The binder covers a strongly acidic surface on a DUF4333 domain-containing protein from Microbacteriaceae. Aspartates and glutamates project from a helix, strands and loops, with a few valines among them. The binder is a nanobody, whose three variable loops, CDR1 to CDR3, rest on a framework.

Target sequence: MQQRTTTTLATLTATIALAVTLSGCTVTTSTSTASSSRTVTPEAFEQVVVDALADISDATPEVDCGEDDIAIEDGAEVHCDVNTAGYDVVYDSVSTISTDGGDEYHVDVEVADQPKG

Starting nanobody: DVQLQASGGGSVQAGGSLRLSCVASQNISDKVRRGWYRQVPGSQRERVALIVGEYINYAGSVEGRFTISRDNAKNSIYLQMNNLKPEDSAVYYCRAFRSKIYWGQGTQVTVSS

The predicted pose of the binder on its target:
Amino acid sequence: MQQRTTTTLATLTATIALAVTLSGCTVTTSTSTASSSRTVTPEAFEQVVVDALADISDATPEVDCGEDDIAIEDGAEVHCDVNTAGYDVVYDSVSTISTDGGDEYHVDVEVADQPKG
Amino acid sequence: DVQLQASGGGSVQAGGSLRLSCVASQNISDKVRRGWYRQVPGSQRERVALIVGEYINYAGSVEGRFTISRDNAKNSIYLQMNNLKPEDSAVYYCRAFRSKIYWGQGTQVTVSS
Repeated sequence: MQQRTTTTLATLTATIALAVTLSGCTVTTSTSTASSSRTVTPEAFEQVVVDALADISDATPEVDCGEDDIAIEDGAEVHCDVNTAGYDVVYDSVSTISTDGGDEYHVDVEVADQPKG
Repeated sequence: DVQLQASGGGSVQAGGSLRLSCVASQNISDKVRRGWYRQVPGSQRERVALIVGEYINYAGSVEGRFTISRDNAKNSIYLQMNNLKPEDSAVYYCRAFRSKIYWGQGTQVTVSS
């Protein structure tokens, strides 16, 4: 996975969101569900990723992690498709889950520097 | 290929109501992100409302006035727009996001003072 951009050029093929992630932006965030489940719905996980990416971008991205519930396991990697509002380009992303054993978890999001085909 | 067809736009006076409909060419899972965007000439499309699973989100400017809903039996989402204001005038687009982005054709909403 290559993360090479300057601040100005990071918006070229990658959107503003990708430029931020390519500067080594690993965003961590946490969420608590009302449930102590070891899985979360994809839409709940998607919102965590959206929030993480929005902190480092002017535009709020849309994130699609598929239809299956996501197991919250330390070190798990979840692939999601990312789109920045106003653009018709989709990027792959990998969210790496970390958890300390409670209901909370954190994700480190890395967005690909090239669009999906 | 999913095709989206938006309808229900029109002209109303401020304070009026409109209901937009967006029909998909095929059944779409509840877990597909769907929503409404709007665009004023010279501006970017802005998100108005989003629905995915049980999650619903609105732009702050429309919260309390607009309601998004889904009817799976009709492969449709709707946007009920109440208490319309002139600043709501725009072309409204429905959108779906699953691996790819699918846009409906726009439907014009015009709110006169």

Residues are numbered sequentially along each chain, rather than by an antibody convention. None of these binders has been made or assayed, and all structures and binding effects are predictions. Each trial changes one nanobody residue in the current lead, initially the starting design, and is judged against that lead.

## Trial 1: Position 97

The first change is phenylalanine 97 to arginine, in CDR3. The ring lies against the target's Glu62, Val63, Asp64, Asp81, Asn83 and Val90. Predicted binding is far weaker, and the complex cannot be modelled reliably. Despite the surrounding acids, this site probably needs nonpolar packing more than positive charge.

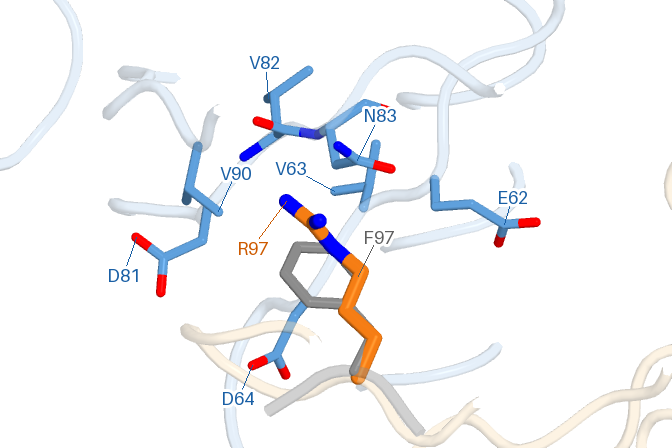
Phenylalanine 97 (gray) to arginine (orange), laid onto the lead's pose, with target residues including Glu62, Asp81 and Val90 in blue. Throughout, dashed lines are the polar contacts of just the one model drawn; the text goes by what most predictions agree on, which may be fewer bonds.

## Trial 2: Position 53

Gly53 in CDR2 just grazes the target's Glu43. Changing glycine 53 to phenylalanine is predicted to diminish binding greatly, leaving the pose uncertain. The loop may lack room for a ring, or need a backbone shape that glycine allows.

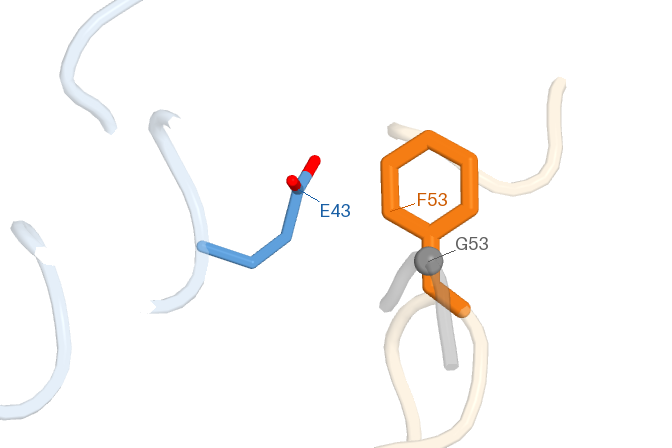
Glycine 53 to phenylalanine, with the target's Glu43.

## Trial 3: Position 98

Arg98 in CDR3 forms salt bridges with the target's Asp64 and Glu67. With arginine 98 to tyrosine, predicted binding is much weaker and no dependable pose emerges. A neutral ring cannot replace these charge pairs, which likely explains the loss.

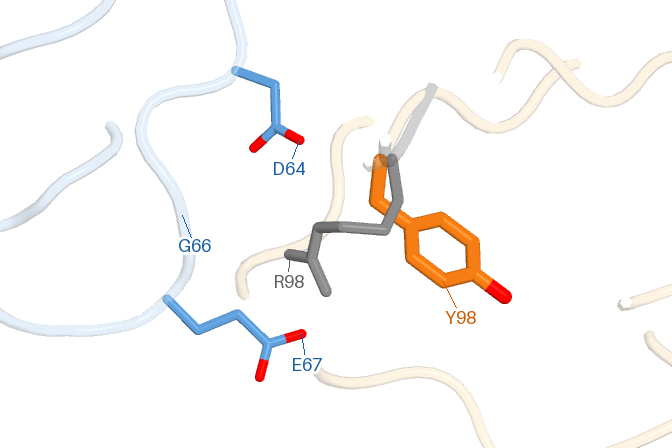
Arginine 98 to tyrosine, with the target's Asp64, Gly66 and Glu67.

## Trial 4: Position 97

Phenylalanine 97 to methionine replaces the ring lying across the target's Glu62 to Asp64, Asp81, Asn83 and Val90. Predicted binding is stronger, and this variant becomes the current lead.

Met97 packs against the target's Glu62, Asp81, Val82 and Asn83. The gain comes even though the binder's Arg95 loses a salt bridge to the target's Glu62, and its Ser99 a backbone hydrogen bond to the target's Asp64. A flexible nonpolar chain may fit these strands better than a rigid ring.

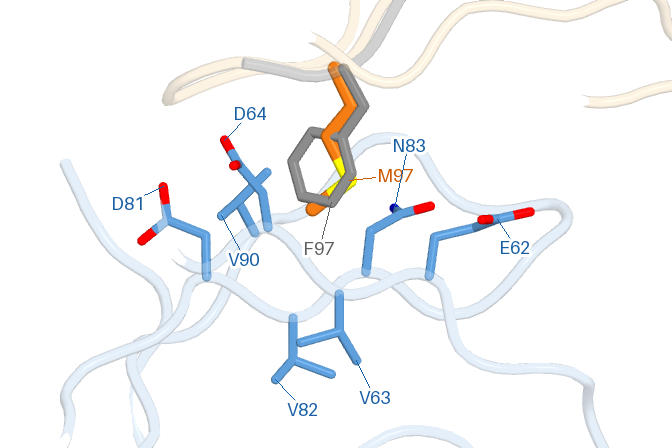
Phenylalanine 97 to methionine, with target residues including Glu62, Asp81, Val82 and Asn83.

## Trial 5: Position 95

Arg95 in CDR3 hydrogen-bonds to the target's Asn83. Arginine 95 to phenylalanine is predicted to diminish binding, so the lead stands.

The ring packs on the target's Glu62, and the binder's Arg33 and Tyr37 gain packing, but its Lys31 loses contact with the target's Pro42 and Glu43. The added packing apparently cannot repay the lost polar interactions.

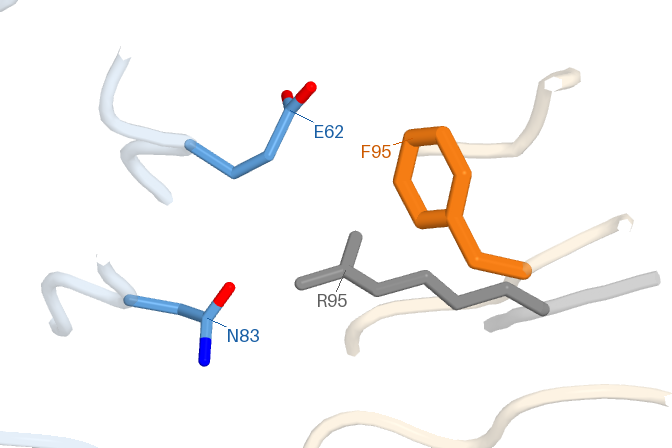
Arginine 95 to phenylalanine, with the target's Glu62 and Asn83.

## Trial 6: Position 29

In CDR1, serine 29 to valine replaces a residue that hydrogen-bonds to the target's Glu67. Predicted binding is far weaker, with the nanobody's placement in doubt. Valine has no hydroxyl to offer the carboxylate, a plausible cause.

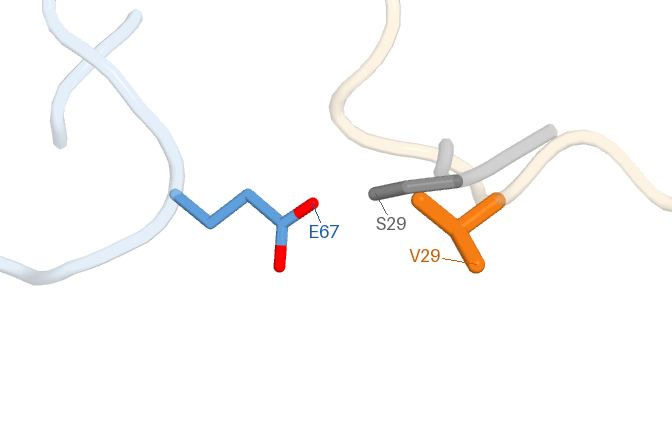
Serine 29 to valine, with the target's Glu67.

## Trial 7: Position 53

Glycine 53 to lysine puts a positive charge where the binder only brushes the target's Glu43. The change is predicted to diminish binding sharply, and it yields no trustworthy pose. Lysine and phenylalanine fare alike despite their different chemistry, suggesting that space or backbone shape is the constraint.

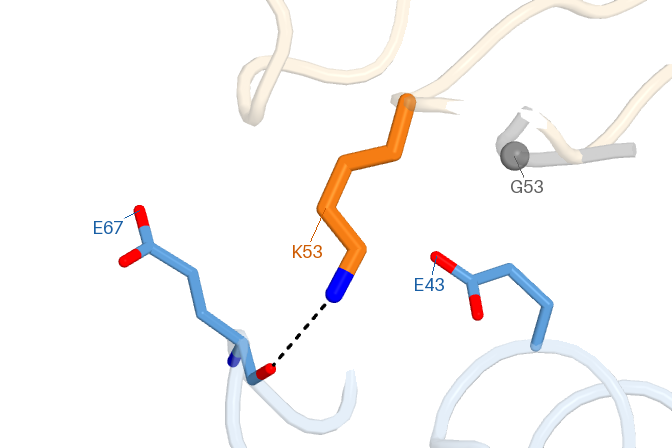
Glycine 53 to lysine, with the target's Glu43 and Glu67.

## Trial 8: Position 29

Serine 29 to aspartate alters the hydrogen-bonding partner of the target's Glu67. Predicted binding is much weaker, and the pose is unresolved. Like valine, aspartate ordinarily cannot donate a side-chain hydrogen bond, and its charge probably repels the glutamate.

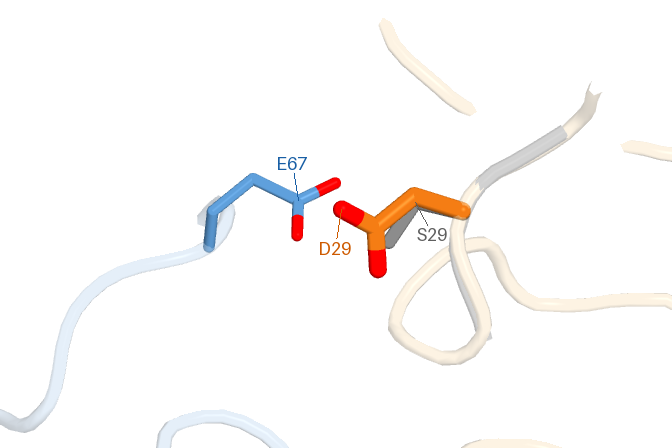
Serine 29 to aspartate, laid onto the lead's pose beside the target's Glu67.

## Trial 9: Position 99

Ser99 in CDR3 makes only glancing contact with the target's Asp64, Asp81 and Val90. Serine 99 to glycine is predicted to boost binding, and it joins Met97 in the current lead.

Gly99 touches the same residues just as lightly, but its neighbour Arg98 now packs against the target's Gly66. Extra backbone freedom may let the loop settle closer.

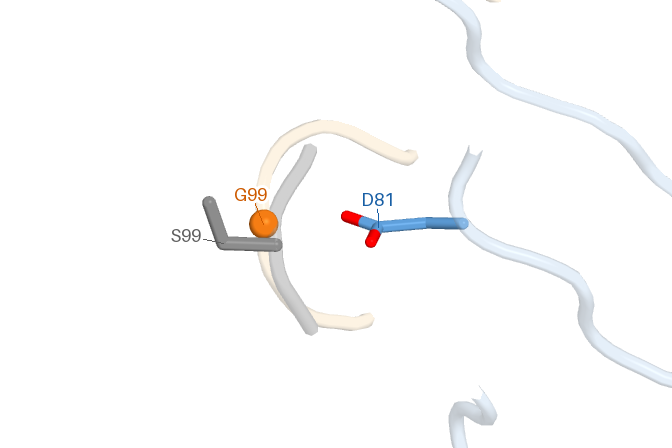
Serine 99 to glycine, with the target's Asp81.

## Trial 10: Position 98

Arginine 98 to glycine removes a side chain that packs along the target's Asp64, Gly66 and Glu67 and pairs with both acids. Predicted binding is far weaker, and no reliable arrangement is found. As with tyrosine, losing the salt bridges probably unseats the loop.

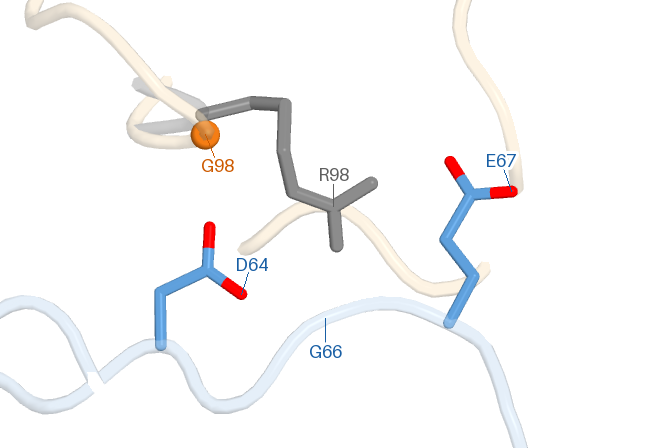
Arginine 98 to glycine, with the target's Asp64, Gly66 and Glu67.

## Trial 11: Position 95

Arginine 95 to leucine replaces the hydrogen-bonding partner of the target's Asn83. This is predicted to diminish binding greatly, and the docking becomes uncertain. Both nonpolar replacements lose ground, suggesting that arginine's polar, charged tip matters here.

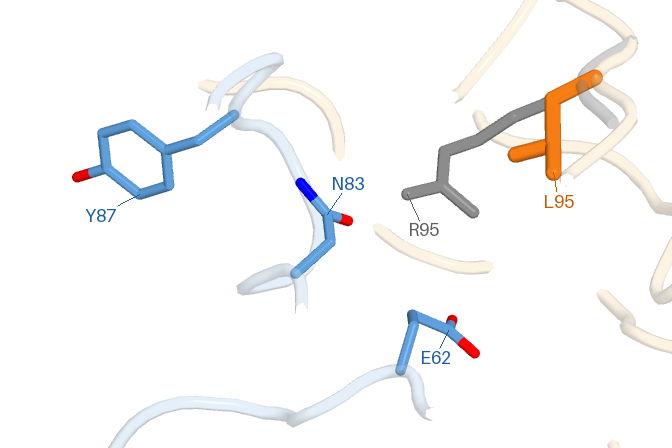
Arginine 95 to leucine, laid onto the lead's pose with the target's Glu62, Asn83 and Tyr87.

## Trial 12: Position 99

Glycine 99 to leucine adds bulk where the loop skims the target's Asp64, Asp81 and Val90. Predicted binding is much weaker, without a credible pose. A greasy side chain may sit poorly beside the aspartates or distort the loop.

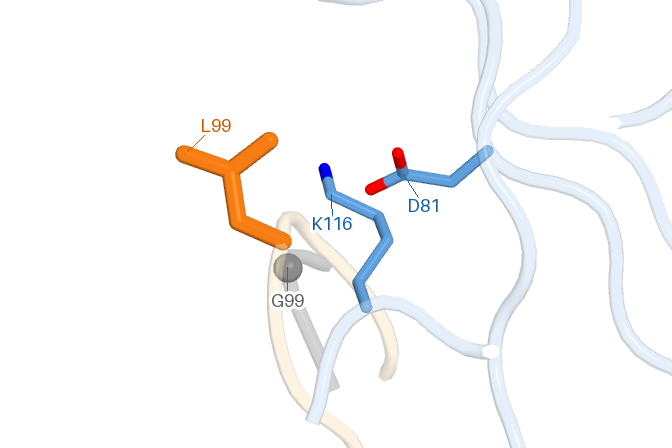
Glycine 99 to leucine, with the target's Asp81 and Lys116.

## Trial 13: Position 99

The same lightly contacting residue changes from glycine 99 to proline. Here predicted binding is far weaker, and the geometry of the complex is unclear. Proline restricts the backbone and lacks an amide hydrogen, either of which could disturb the approach to the target's Asp64.

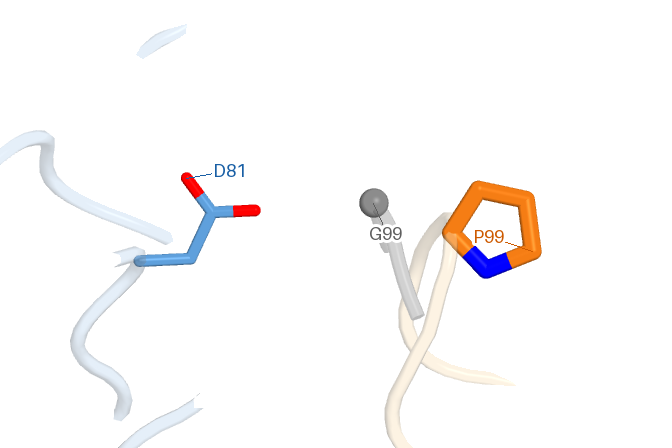
Glycine 99 to proline, laid onto the lead's pose beside the target's Asp81.

## Trial 14: Position 99

Glycine 99 to alanine adds a methyl group near the target's Asp64, Asp81 and Val90. It is predicted to diminish binding severely, again with no settled pose. Size alone cannot explain this, since the larger serine is tolerated. The position may need either glycine's flexibility or a small polar group.

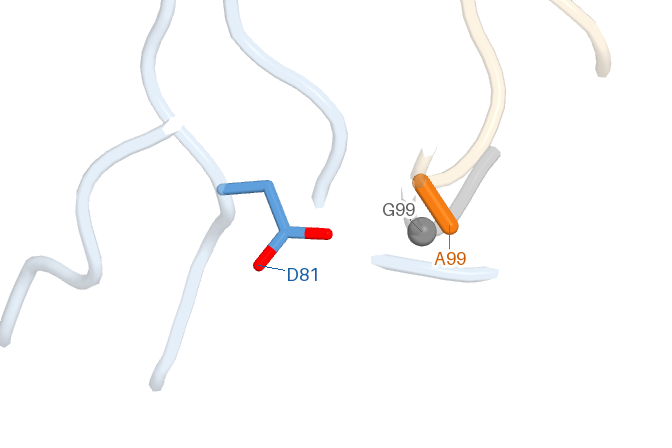
Glycine 99 to alanine, with the target's Asp81.

## Trial 15: Position 50

Leu50 in CDR2 scarcely reaches the target's Glu62. With leucine 50 to proline, predicted binding is weaker, and leucine stays.

Pro50 packs on that glutamate, and the binder's Arg47 reaches the target's Thr60. In CDR1, however, Ser29 loses its hydrogen bond to the target's Glu67, and Lys31 leaves the target's Pro42. Proline may shift the nanobody, tightening one edge of the interface at the expense of another.

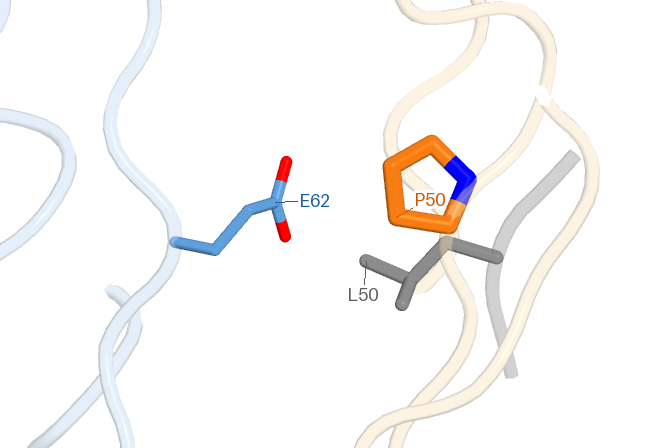
Leucine 50 to proline, with the target's Glu62.

## Trial 16: Position 101

Ile101 in CDR3 rests on the target's Asn83, Asp88 and Val90. Isoleucine 101 to lysine is predicted to diminish binding greatly, and the model gives no firm placement. A possible charge pair with the aspartate seems a poor exchange for isoleucine's compact nonpolar packing.

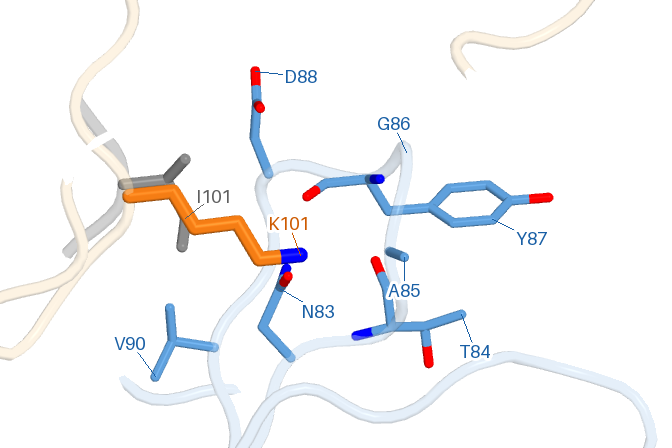
Isoleucine 101 to lysine, laid onto the lead's pose with target residues including Asn83, Asp88 and Val90.

## Trial 17: Position 97

In the current lead, Met97 packs against the target's Glu62, Asp64 and Asp81 to Asn83. Methionine 97 to tryptophan enlarges it, and predicted binding is far weaker.

Trp97 keeps those contacts and adds the target's Val63 and Val90, while the binder's Arg95 regains its salt bridge to the target's Glu62. Yet the binder's Ser29 loses its bond to the target's Glu67, and its Lys31 parts from the target's Pro42 and Glu43. The bulky ring may lever CDR1 away, so more local contact need not improve the whole interface.

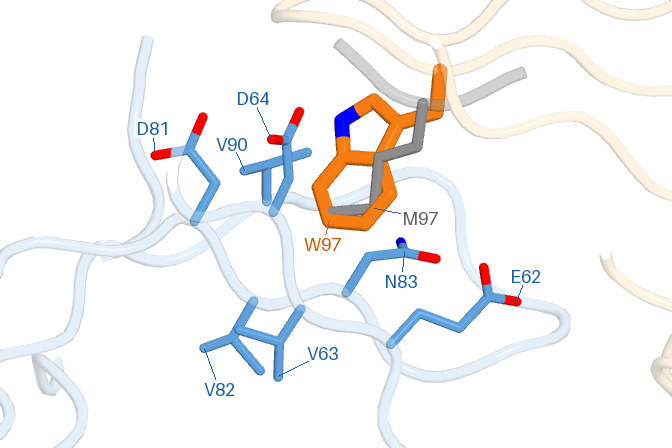
Methionine 97 to tryptophan, with target residues including Glu62, Val63, Val82 and Val90.

## Trial 18: Position 98

Arginine 98 to lysine keeps the charge of the residue that bridges the target's Asp64 and Glu67 and packs on its Gly66. Predicted binding is much weaker.

Lys98 retains only the salt bridge to the target's Glu67, and the binder's Lys31 slips off the target's Pro42. Charge alone appears insufficient: arginine's broad guanidinium group can span both acids, whereas lysine's amine does not.

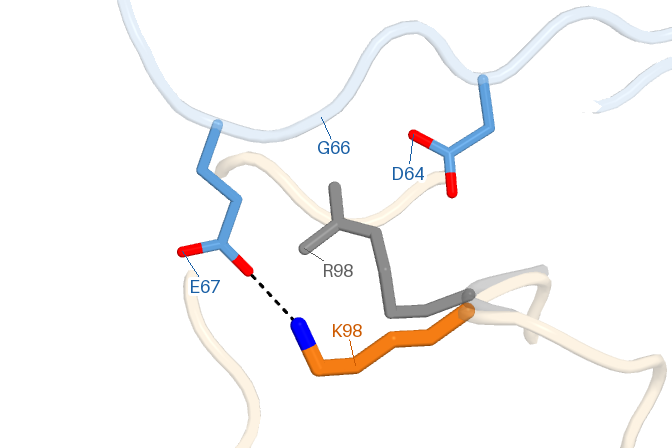
Arginine 98 to lysine, with the target's Asp64, Gly66 and Glu67.

## Trial 19: Position 31

Lys31 in CDR1 packs on the target's Pro42 and Glu67 and forms a salt bridge with its Glu43. Lysine 31 to arginine is predicted to boost binding and is carried forward.

Arg31 preserves these contacts, adding a salt bridge to the target's Asp69 and a hydrogen bond to the backbone of its Glu67. In CDR3, Arg98 gains a hydrogen bond to the target's Gly66 backbone, and the Gly99 backbone bonds to the target's Asp64. Arginine's extra donors probably tie the target's helix and acidic loop into one network.

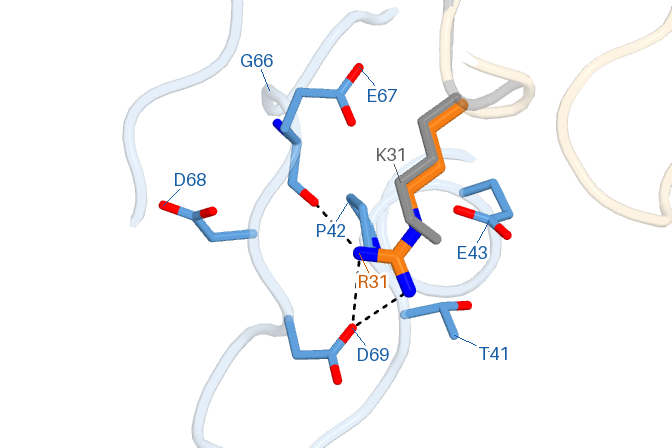
Lysine 31 to arginine, with target residues including Pro42, Glu43, Glu67 and Asp69.

## What the target asks of a binder

The best design combines phenylalanine 97 to methionine, serine 99 to glycine and lysine 31 to arginine. Its interface is modelled with confidence, and its predicted binding is far stronger than the starting design's.

Final nanobody: DVQLQASGGGSVQAGGSLRLSCVASQNISDRVRRGWYRQVPGSQRERVALIVGEYINYAGSVEGRFTISRDNAKNSIYLQMNNLKPEDSAVYYCRAMRGKIYWGQGTQVTVSS

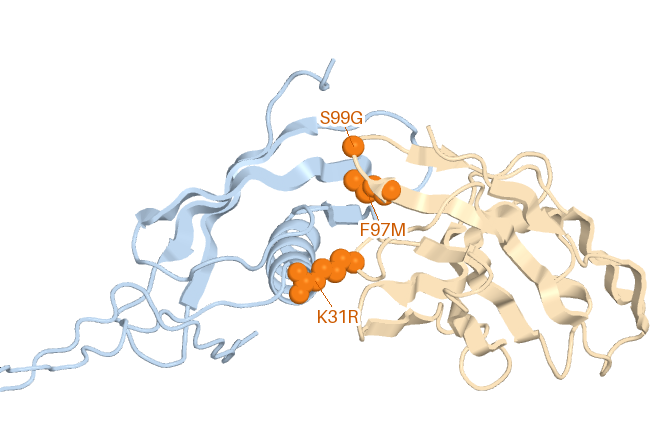
The final complex, with the target in pale blue, the binder in pale orange and the changed side chains as orange spheres.

The predictions favor arginine at binder positions 31 and 98, where it can span neighbouring target acids and bond to the backbone. They also favor hydrogen-bond donors at Ser29, facing the target's Glu67, and Arg95, facing its Asn83. The binder's Arg33, Tyr37 and Arg47 surround the target's Glu62, and its Trp103 bonds to the target's Asp88, although no trial varies these residues.

Across the target's strands, the predictions favor moderately sized nonpolar side chains, Met97 and Ile101, and in the binder's loops they favor glycine at 53 and 99. They argue against positive charge at 53, 97 or 101, an acid at 29, nonpolar side chains at 95 or 99, and changes such as Pro50 or Trp97 that gain local packing while loosening CDR1's hold.